A tyrosine on one of the target's helices is the landmark of this site, with all three loops of the starting nanobody resting against it. Around it lie hydrophobic side chains, several charged residues and a loop bearing a second tyrosine. The target is a DUF4180 domain-containing protein from Pelagibacterium.

Target sequence: MRHVSIGGQVIVVVDDNGLQLNDEQGALDLLGEIYGSEAEWVAIPVSRLAPDFFELRNRKAGGFFQKLTNYRMKALIVGDISEHLANSKALQDFVRECNRGGSFRFLNCLSELAGSATSP

Starting nanobody: QVQLVESGGGLVQAGGSLRLSCAASRRTDGIPAMAWFRQAPGKEREFVAKIYLIKSTTTYGDSVKGRFTISRDKGKNTVYLQMDSLKPEDTAVYYCAAGLRFRDTVREEEFDYWGQGTQVTVSS

Structure prediction before any mutation:
Amino acid sequence: MRHVSIGGQVIVVVDDNGLQLNDEQGALDLLGEIYGSEAEWVAIPVSRLAPDFFELRNRKAGGFFQKLTNYRMKALIVGDISEHLANSKALQDFVRECNRGGSFRFLNCLSELAGSATSP
Amino acid sequence: QVQLVESGGGLVQAGGSLRLSCAASRRTDGIPAMAWFRQAPGKEREFVAKIYLIKSTTTYGDSVKGRFTISRDKGKNTVYLQMDSLKPEDTAVYYCAAGLRFRDTVREEEFDYWGQGTQVTVSS
Repeated sequence: MRHVSIGGQVIVVVDDNGLQLNDEQGALDLLGEIYGSEAEWVAIPVSRLAPDFFELRNRKAGGFFQKLTNYRMKALIVGDISEHLANSKALQDFVRECNRGGSFRFLNCLSELAGSATSP
Repeated sequence: QVQLVESGGGLVQAGGSLRLSCAASRRTDGIPAMAWFRQAPGKEREFVAKIYLIKSTTTYGDSVKGRFTISRDKGKNTVYLQMDSLKPEDTAVYYCAAGLRFRDTVREEEFDYWGQGTQVTVSS
């Protein structure tokens, strides 16, 4: 794992390669991977998520984010999900609510933080 | 809020063993770390052992390494401290603590919840 500082916030960035993060157990695996980090935000590449993670009806994403919430970990989902968004109105609404809520945010790339806000 | 209750303290002869327990008032889901600290009369509170509950990773104070073992019941709200080869200098009130942060730290100010303590007395 590595750390970056953007807008005065320290973000722990997990590797593009690693265990596939599916659900509640995926959240626990992630929290184990970042042990020792002082960051309040974890940046998760879309490549680390299960292929069906964004099919909201399977409840994988909901379980994943609820577990992170239980542990007070905030997350950035980093990568292009435009094809998933195009095929799901529910996902569009979910991403919009996450981005408004302040704990989970979807970005195409981390550089968007330097151009848009002082915090992630 | 989490309430922590220690038990298992008592009087033991040097070279003996004790097992301390710390029960949390609810499941430890959402609590990354639990630890034991101790305070002898006239001394500052000292770190004893910590467990990162997500991976069961353990950390020990130098004075107890190899003699004490911290553990947990998987899926339960209880953490244990097995104390072997006890010495008179281990005499103290032992406190259980829970931390809400992921930091790898042994400083007492990084722990958010504390028990009332249990007395351990090791006779010479």

Every structure and outcome here is a computed prediction, untested by experiment. Numbering runs sequentially along each chain, not by an antibody scheme. Each candidate is made from, and compared with, the reference, meaning the best design so far. Changes are always in the binder, and the contact partners named for them belong to the target.

Binder Asp29, in CDR1, forms a salt bridge with target Lys67 and a hydrogen bond to Asn70. Does the D29I candidate bind more tightly than the starting reference?

Prediction: No; binding is far weaker. The candidate cannot be placed reliably on the target. Isoleucine offers neither charge nor side-chain hydrogen bonding, so it probably removes a polar anchor.

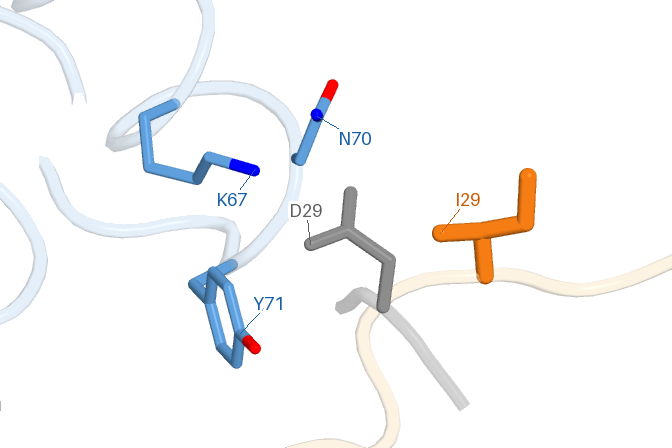
D29I overlaid on the reference pose near target Lys67, Asn70 and Tyr71, with the old side chain gray, the new one orange and target residues blue. Dashes in these pictures mark polar contacts in a single prediction; the text goes by what most predictions agree on, which may be fewer bonds.

In CDR2, Tyr52 lies against target Tyr35 and hydrogen-bonds to the Leu31 backbone, while Glu110 in CDR3 has no steady partner. If Y52F+E110Y were made, would binding suffer?

Prediction: No, binding would actually improve, and this becomes the reference. Phe52 packs against Gly32 and Tyr35; Tyr110 makes no lasting contact. Binder Ile54 gains Leu28, Phe102 gains Tyr35 and Arg103 forms a salt bridge with Glu38, while Tyr35 loses its packing with binder Thr57 and its hydrogen bond with Asp104. Dropping the hydroxyl may let the loops settle better, though neither change is tested alone.

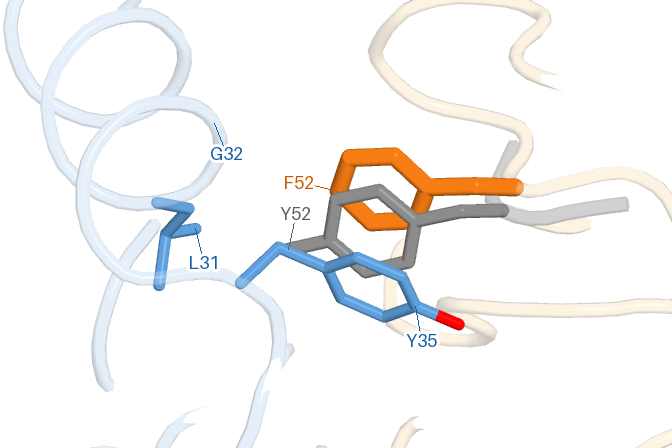
Y52F beside target Leu31, Gly32 and Tyr35.

Phe52 now covers Gly32 and Tyr35, and Phe102 in CDR3 sits among target Leu31, Tyr35, Tyr71 and Met73. Should F52L+F102I be considered a downgrade?

Prediction: Yes, a large one. Leu52 keeps only Tyr35. Ile102 meets Ile34 and Tyr35 and bonds to the Gly36 backbone, but loses Leu31, Tyr71 and Met73. New Tyr35 contacts from binder Ile54 and Arg103 apparently cannot offset the packing lost across both positions.

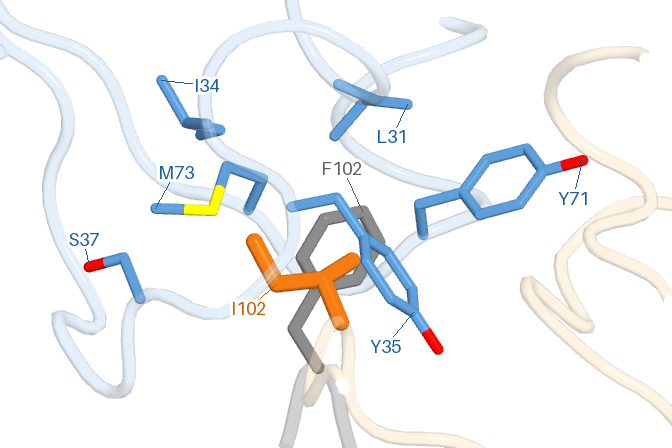
F102I among target Leu31, Ile34, Tyr35, Tyr71 and Met73.

Gly30 in CDR1 grazes target Asn70 and Tyr71, and Ile54 in CDR2 rests on Leu28, Leu31 and Tyr71. Does G30A+I54L bind more tightly than the reference?

Prediction: No; binding is much weaker. Ala30 touches Asn70 and makes a backbone hydrogen bond to Arg72, but binder Asp29 loses its bond to Asn70, and Leu54 misses Leu28. Either the added methyl or the shifted branch could be responsible.

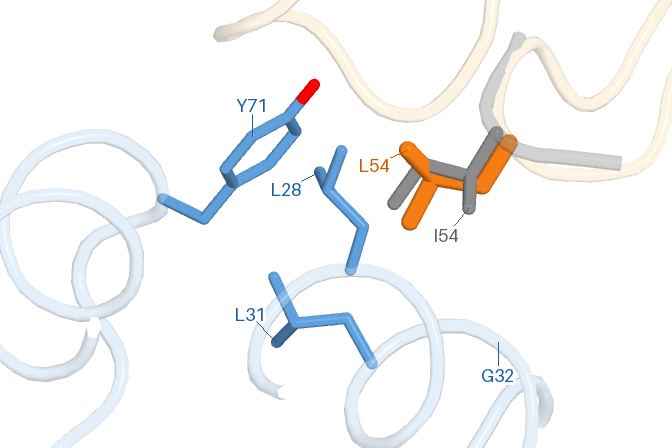
I54L near target Leu28, Leu31, Gly32 and Tyr71.

Binder Ile31 in CDR1 only brushes Tyr71, while Asp104 in CDR3 leans on Tyr35. If I31S+D104G were made, would binding suffer?

Prediction: Yes, severely. No dependable arrangement of the complex emerges. Both replacements are smaller and may loosen their loops, and glycine leaves no side chain to meet Tyr35.

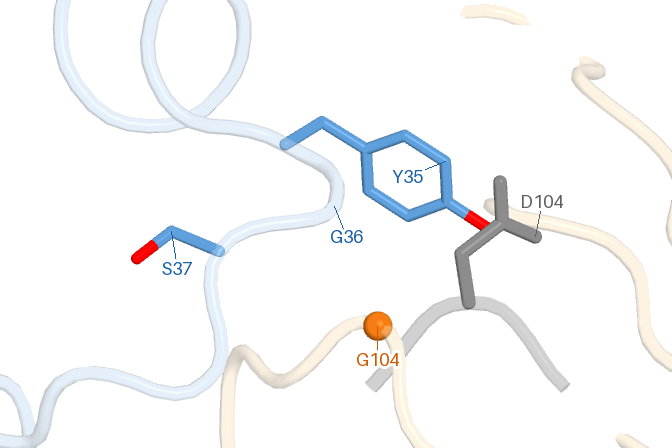
D104G beside target Tyr35, Gly36 and Ser37.

Phe102 contacts target Leu31, Tyr35, Tyr71 and Met73, whereas Val106, further along CDR3, has no regular partner. Is F102L+V106T a downgrade from the reference?

Prediction: No, an upgrade, and both changes are carried forward. Leu102 packs against Leu31 and Ile34 and forms a backbone-to-backbone hydrogen bond with Gly36; Thr106 stays unengaged. Leucine may let the main chains pair while keeping hydrophobic contact. Yet the earlier Ile102 candidate also has that bond, so the bond is not sufficient, and Thr106 may contribute.

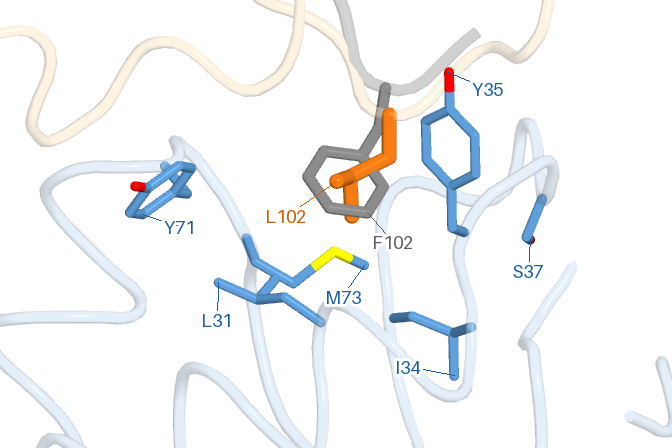
F102L among target Leu31, Ile34, Tyr35, Tyr71 and Met73.

In the new reference, Gly30 makes backbone hydrogen bonds to target Tyr71 and Arg72. Does the G30L candidate bind more tightly?

Prediction: No; binding is far weaker. Its placement on the target is uncertain. A main chain that approaches this closely probably leaves little room for a side chain, or needs a bend that glycine adopts most easily.

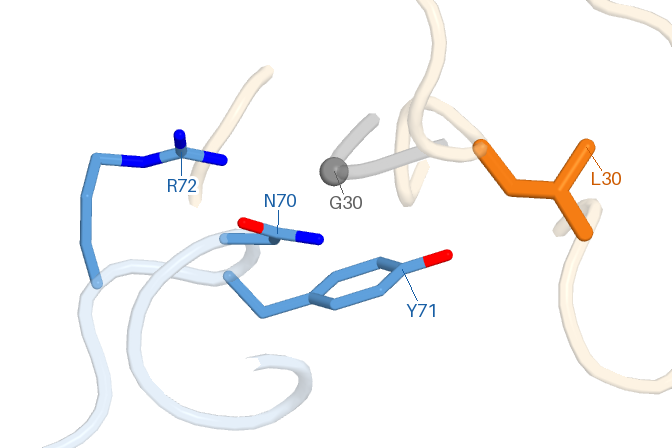
G30L overlaid on the reference pose near target Asn70, Tyr71 and Arg72.

Leu100 in CDR3 lies along target Arg72 and makes a backbone hydrogen bond to it. If L100V were made, would binding suffer?

Prediction: No, it would hold about steady, and the reference keeps leucine. Val100 still packs against Arg72, without the hydrogen bond. A shorter hydrophobic side chain seems adequate here.

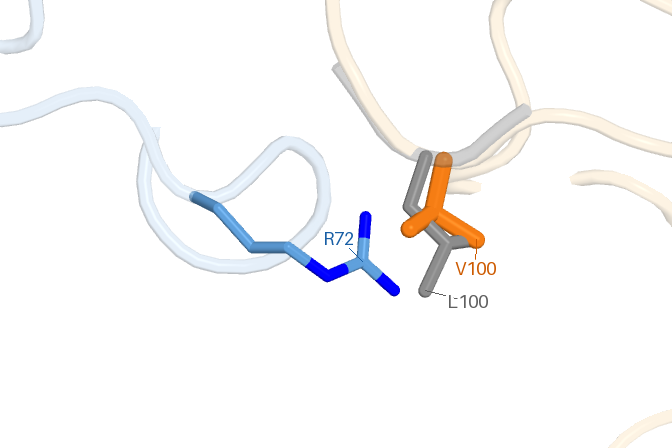
L100V beside target Arg72.

Gly99, near the start of CDR3, has no consistent contact with the target. Should G99L be considered a downgrade?

Prediction: No, an upgrade, which becomes the reference. Leu99 has no steady partner either, but binder Arg101 gains a hydrogen bond to the Glu38 backbone, and Leu102 trades Leu31 for Met73. The benefit looks indirect: replacing a flexible glycine may brace or reshape the loop.

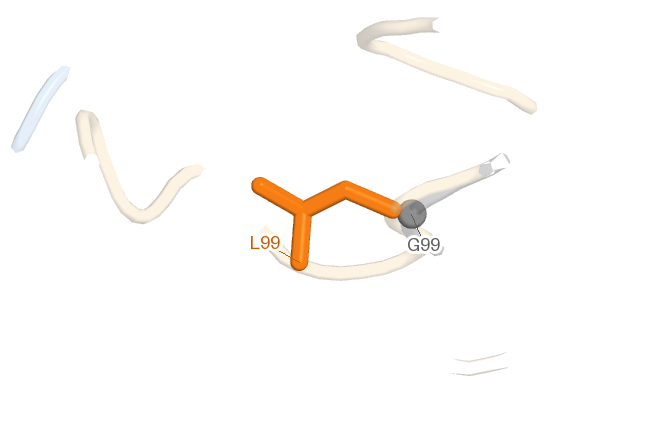
G99L, with no target residue near enough to draw.

Binder Ile31 skims Tyr71, and Leu100 holds Arg72 through packing and a backbone bond. Does I31E+L100Q bind more tightly than the reference?

Prediction: No; binding is weaker. Glu31 scarcely reaches Tyr71 and Arg72, while Gln100 preserves the Arg72 contacts. Binder Gly30 loses its bond to Tyr71, Arg101 loses its bond to Glu38, and Leu102 slips from Met73 back to Leu31. The polar replacements may unsettle the loops, in unknown shares.

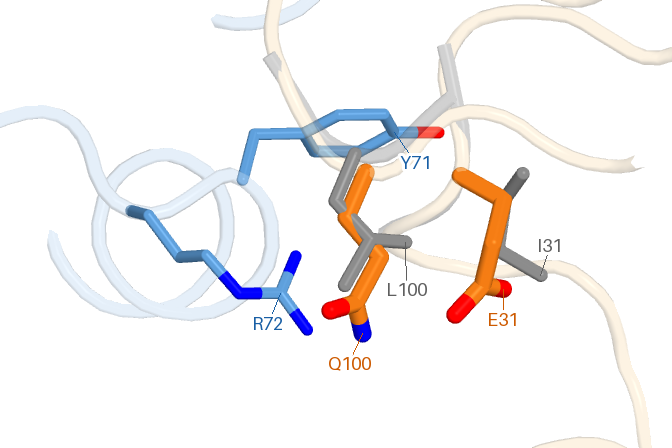
I31E+L100Q near target Tyr71 and Arg72.

Ala33 in CDR1 has no stable target contact; Leu102 nestles against Ile34, Tyr35 and Met73 and bonds to the Gly36 backbone. If A33G+L102D were made, would binding suffer?

Prediction: Yes, greatly. The modelling finds no convincing bound position. Burying a carboxylate among hydrophobic residues is the likely cost, although Gly33 could also loosen CDR1.

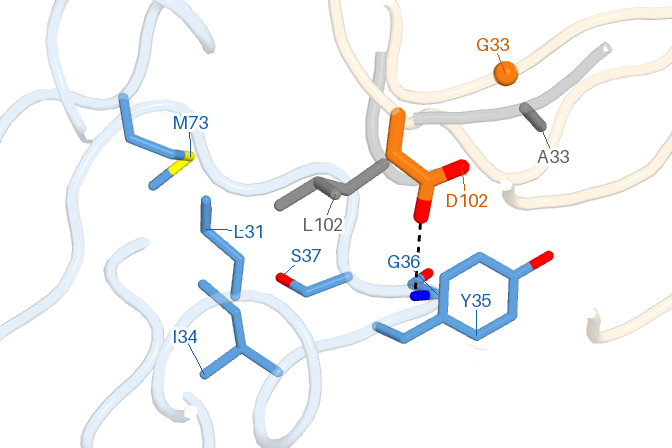
A33G+L102D with target Leu31, Ile34, Tyr35, Gly36 and Met73.

Leu100 adjoins the positively charged Arg72, and Leu102 occupies the patch of Ile34, Tyr35 and Met73. Would L100E+L102Q count as a downgrade?

Prediction: Yes, a steep one. Glu100 adds a salt bridge to Arg72, but Gln102 gives up the packing and the Gly36 bond for a hydrogen bond to the Ile34 backbone. Binder Arg101 also releases Glu38. The new polar contacts probably cannot repay the lost hydrophobic burial.

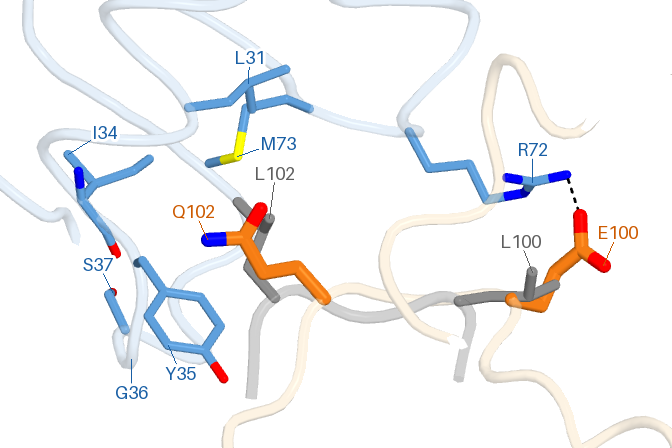
L100E+L102Q with target Ile34, Tyr35, Gly36, Arg72 and Met73.

Gly30 bonds through its backbone to Tyr71 and Arg72, while Lys50 in CDR2 just reaches Tyr35. Does G30T+K50G bind more tightly than the reference?

Prediction: No; binding is much weaker, with no trustworthy pose to inspect. Branched threonine plausibly disturbs the close approach of CDR1, as leucine seems to, but removing Lys50 may do separate harm.

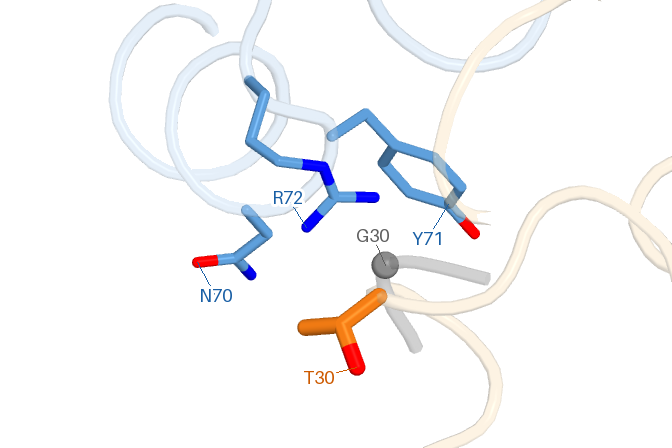
G30T overlaid on the reference pose near target Asn70, Tyr71 and Arg72.

Binder Thr28 in CDR1 lightly touches Tyr71, and Ile54 fits against target Leu28, Leu31 and Tyr71. If T28F+I54Y were made, would binding suffer?

Prediction: Yes, badly. Phe28 remains marginal. Tyr54 hydrogen-bonds to target Gln25, target Asp29 and nearby backbone, and lies against Leu28 and Gly32, but leaves Leu31 and Tyr71. Binder Arg101 loses Glu38, and Leu102 loses Tyr35. The ring may be too long for isoleucine's niche, though its effect is not isolated.

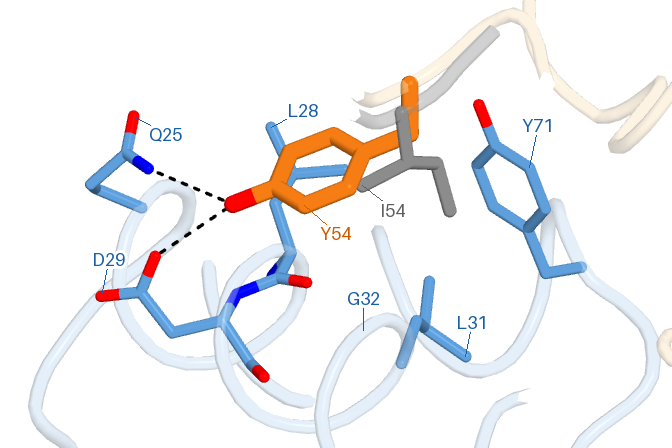
I54Y among target Gln25, Leu28, Asp29, Leu31, Gly32 and Tyr71.

Within CDR3, Leu100 engages Arg72 and Asp104 rests on Tyr35. Should L100V+D104G be considered a downgrade?

Prediction: Yes, a major one. Val100 retains the Arg72 contacts, but Gly104 only grazes Tyr35 and Gly36. Binder Arg101 loses its Glu38 bond, while Leu102 picks up Leu31. Because L100V alone is roughly neutral in an earlier reference, suspicion falls on D104G, which may cost both packing and loop stiffness.

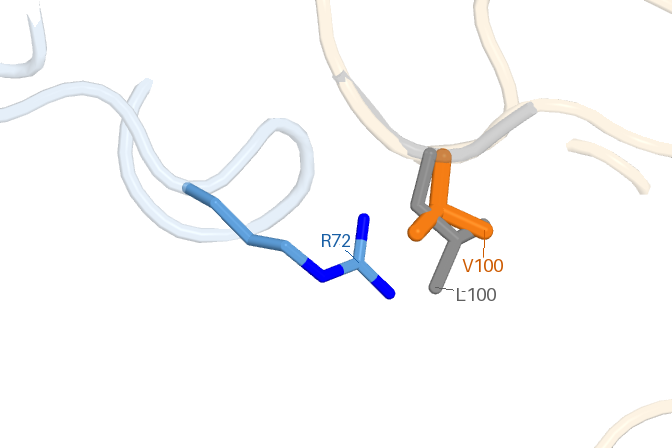
L100V next to target Arg72.

Leu102 touches Ile34, Tyr35 and Met73 and pairs its backbone with Gly36. Does the L102W candidate bind more tightly than the reference?

Prediction: No; binding is far weaker. Trp102 spreads over Leu31, Tyr35, Tyr71 and Met73 and bonds to the backbones of Gly36, Glu38 and Tyr71. However, binder Leu100 and Arg101 lose their hydrogen bonds to Arg72 and Glu38, respectively. The bulky indole seems to gain its contacts at the expense of the surrounding loop.

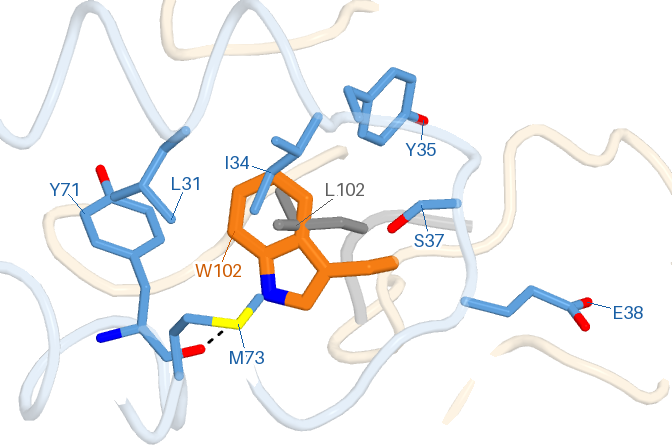
L102W among target Leu31, Ile34, Tyr35, Glu38, Tyr71 and Met73.

Binder Ile31 has only a glancing contact with Tyr71, and Lys55 in CDR2 lies over target Gly32. If I31L+K55Y were made, would binding suffer?

Prediction: Yes, heavily. The complex is too uncertain for contacts to explain the result. A rigid ring may fit against the helix less easily than flexible lysine, or the leucine may reshape CDR1.

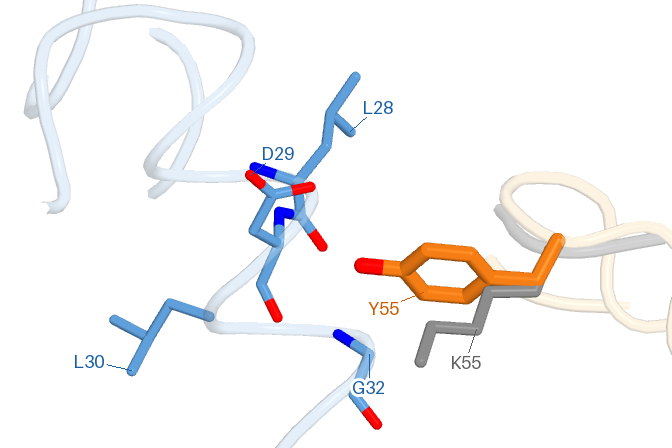
K55Y overlaid on the reference pose near target Leu28, Asp29, Leu30 and Gly32.

The best design overall carries Y52F+G99L+F102L+V106T+E110Y. It is predicted to bind far better than the start, with a confidently modelled interface.

Final nanobody: QVQLVESGGGLVQAGGSLRLSCAASRRTDGIPAMAWFRQAPGKEREFVAKIFLIKSTTTYGDSVKGRFTISRDKGKNTVYLQMDSLKPEDTAVYYCAALLRLRDTTREEYFDYWGQGTQVTVSS

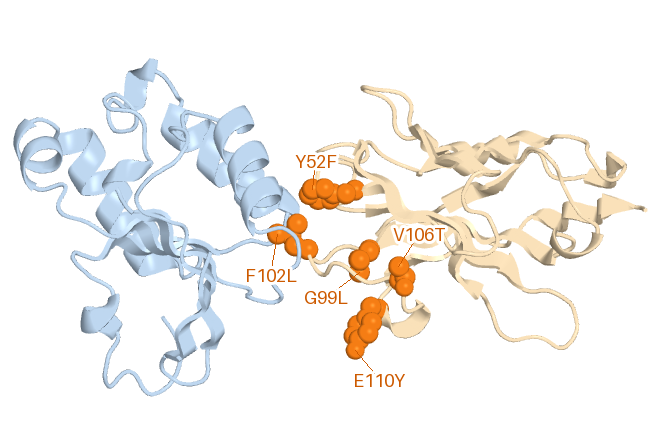
The final complex, with the target pale blue, the binder pale orange and side chains that differ from the start as orange spheres.

Against this target, the predictions favor a well-fitted hydrophobic centre with polar anchors on either side. In CDR1, they favor binder Asp29 facing Lys67 and Asn70, and glycine at position 30 for backbone bonding to Tyr71 and Arg72; Pro32, never varied, rests on Tyr71. In CDR2, they favor Phe52 over Gly32 and Tyr35, Ile54 against Leu28, Leu31 and Tyr71, and retaining Lys55, although all of that evidence comes from paired changes.

In CDR3, the predictions favor leucine over glycine at position 99, apparently as loop support, leucine or valine at 100 beside Arg72, and a moderately sized hydrophobic residue at 102, with leucine in the best design. Binder Arg101 and Arg103 hold target Glu38, and Asp104 appears worth keeping against Tyr35. They disfavor removing the acid at binder position 29, adding a side chain at 30, placing tryptophan at 102 and, less directly, placing polar residues at 102, tyrosine at 54 or glycine at 104. Extra contacts from one residue are not expected to help when its neighbours lose theirs.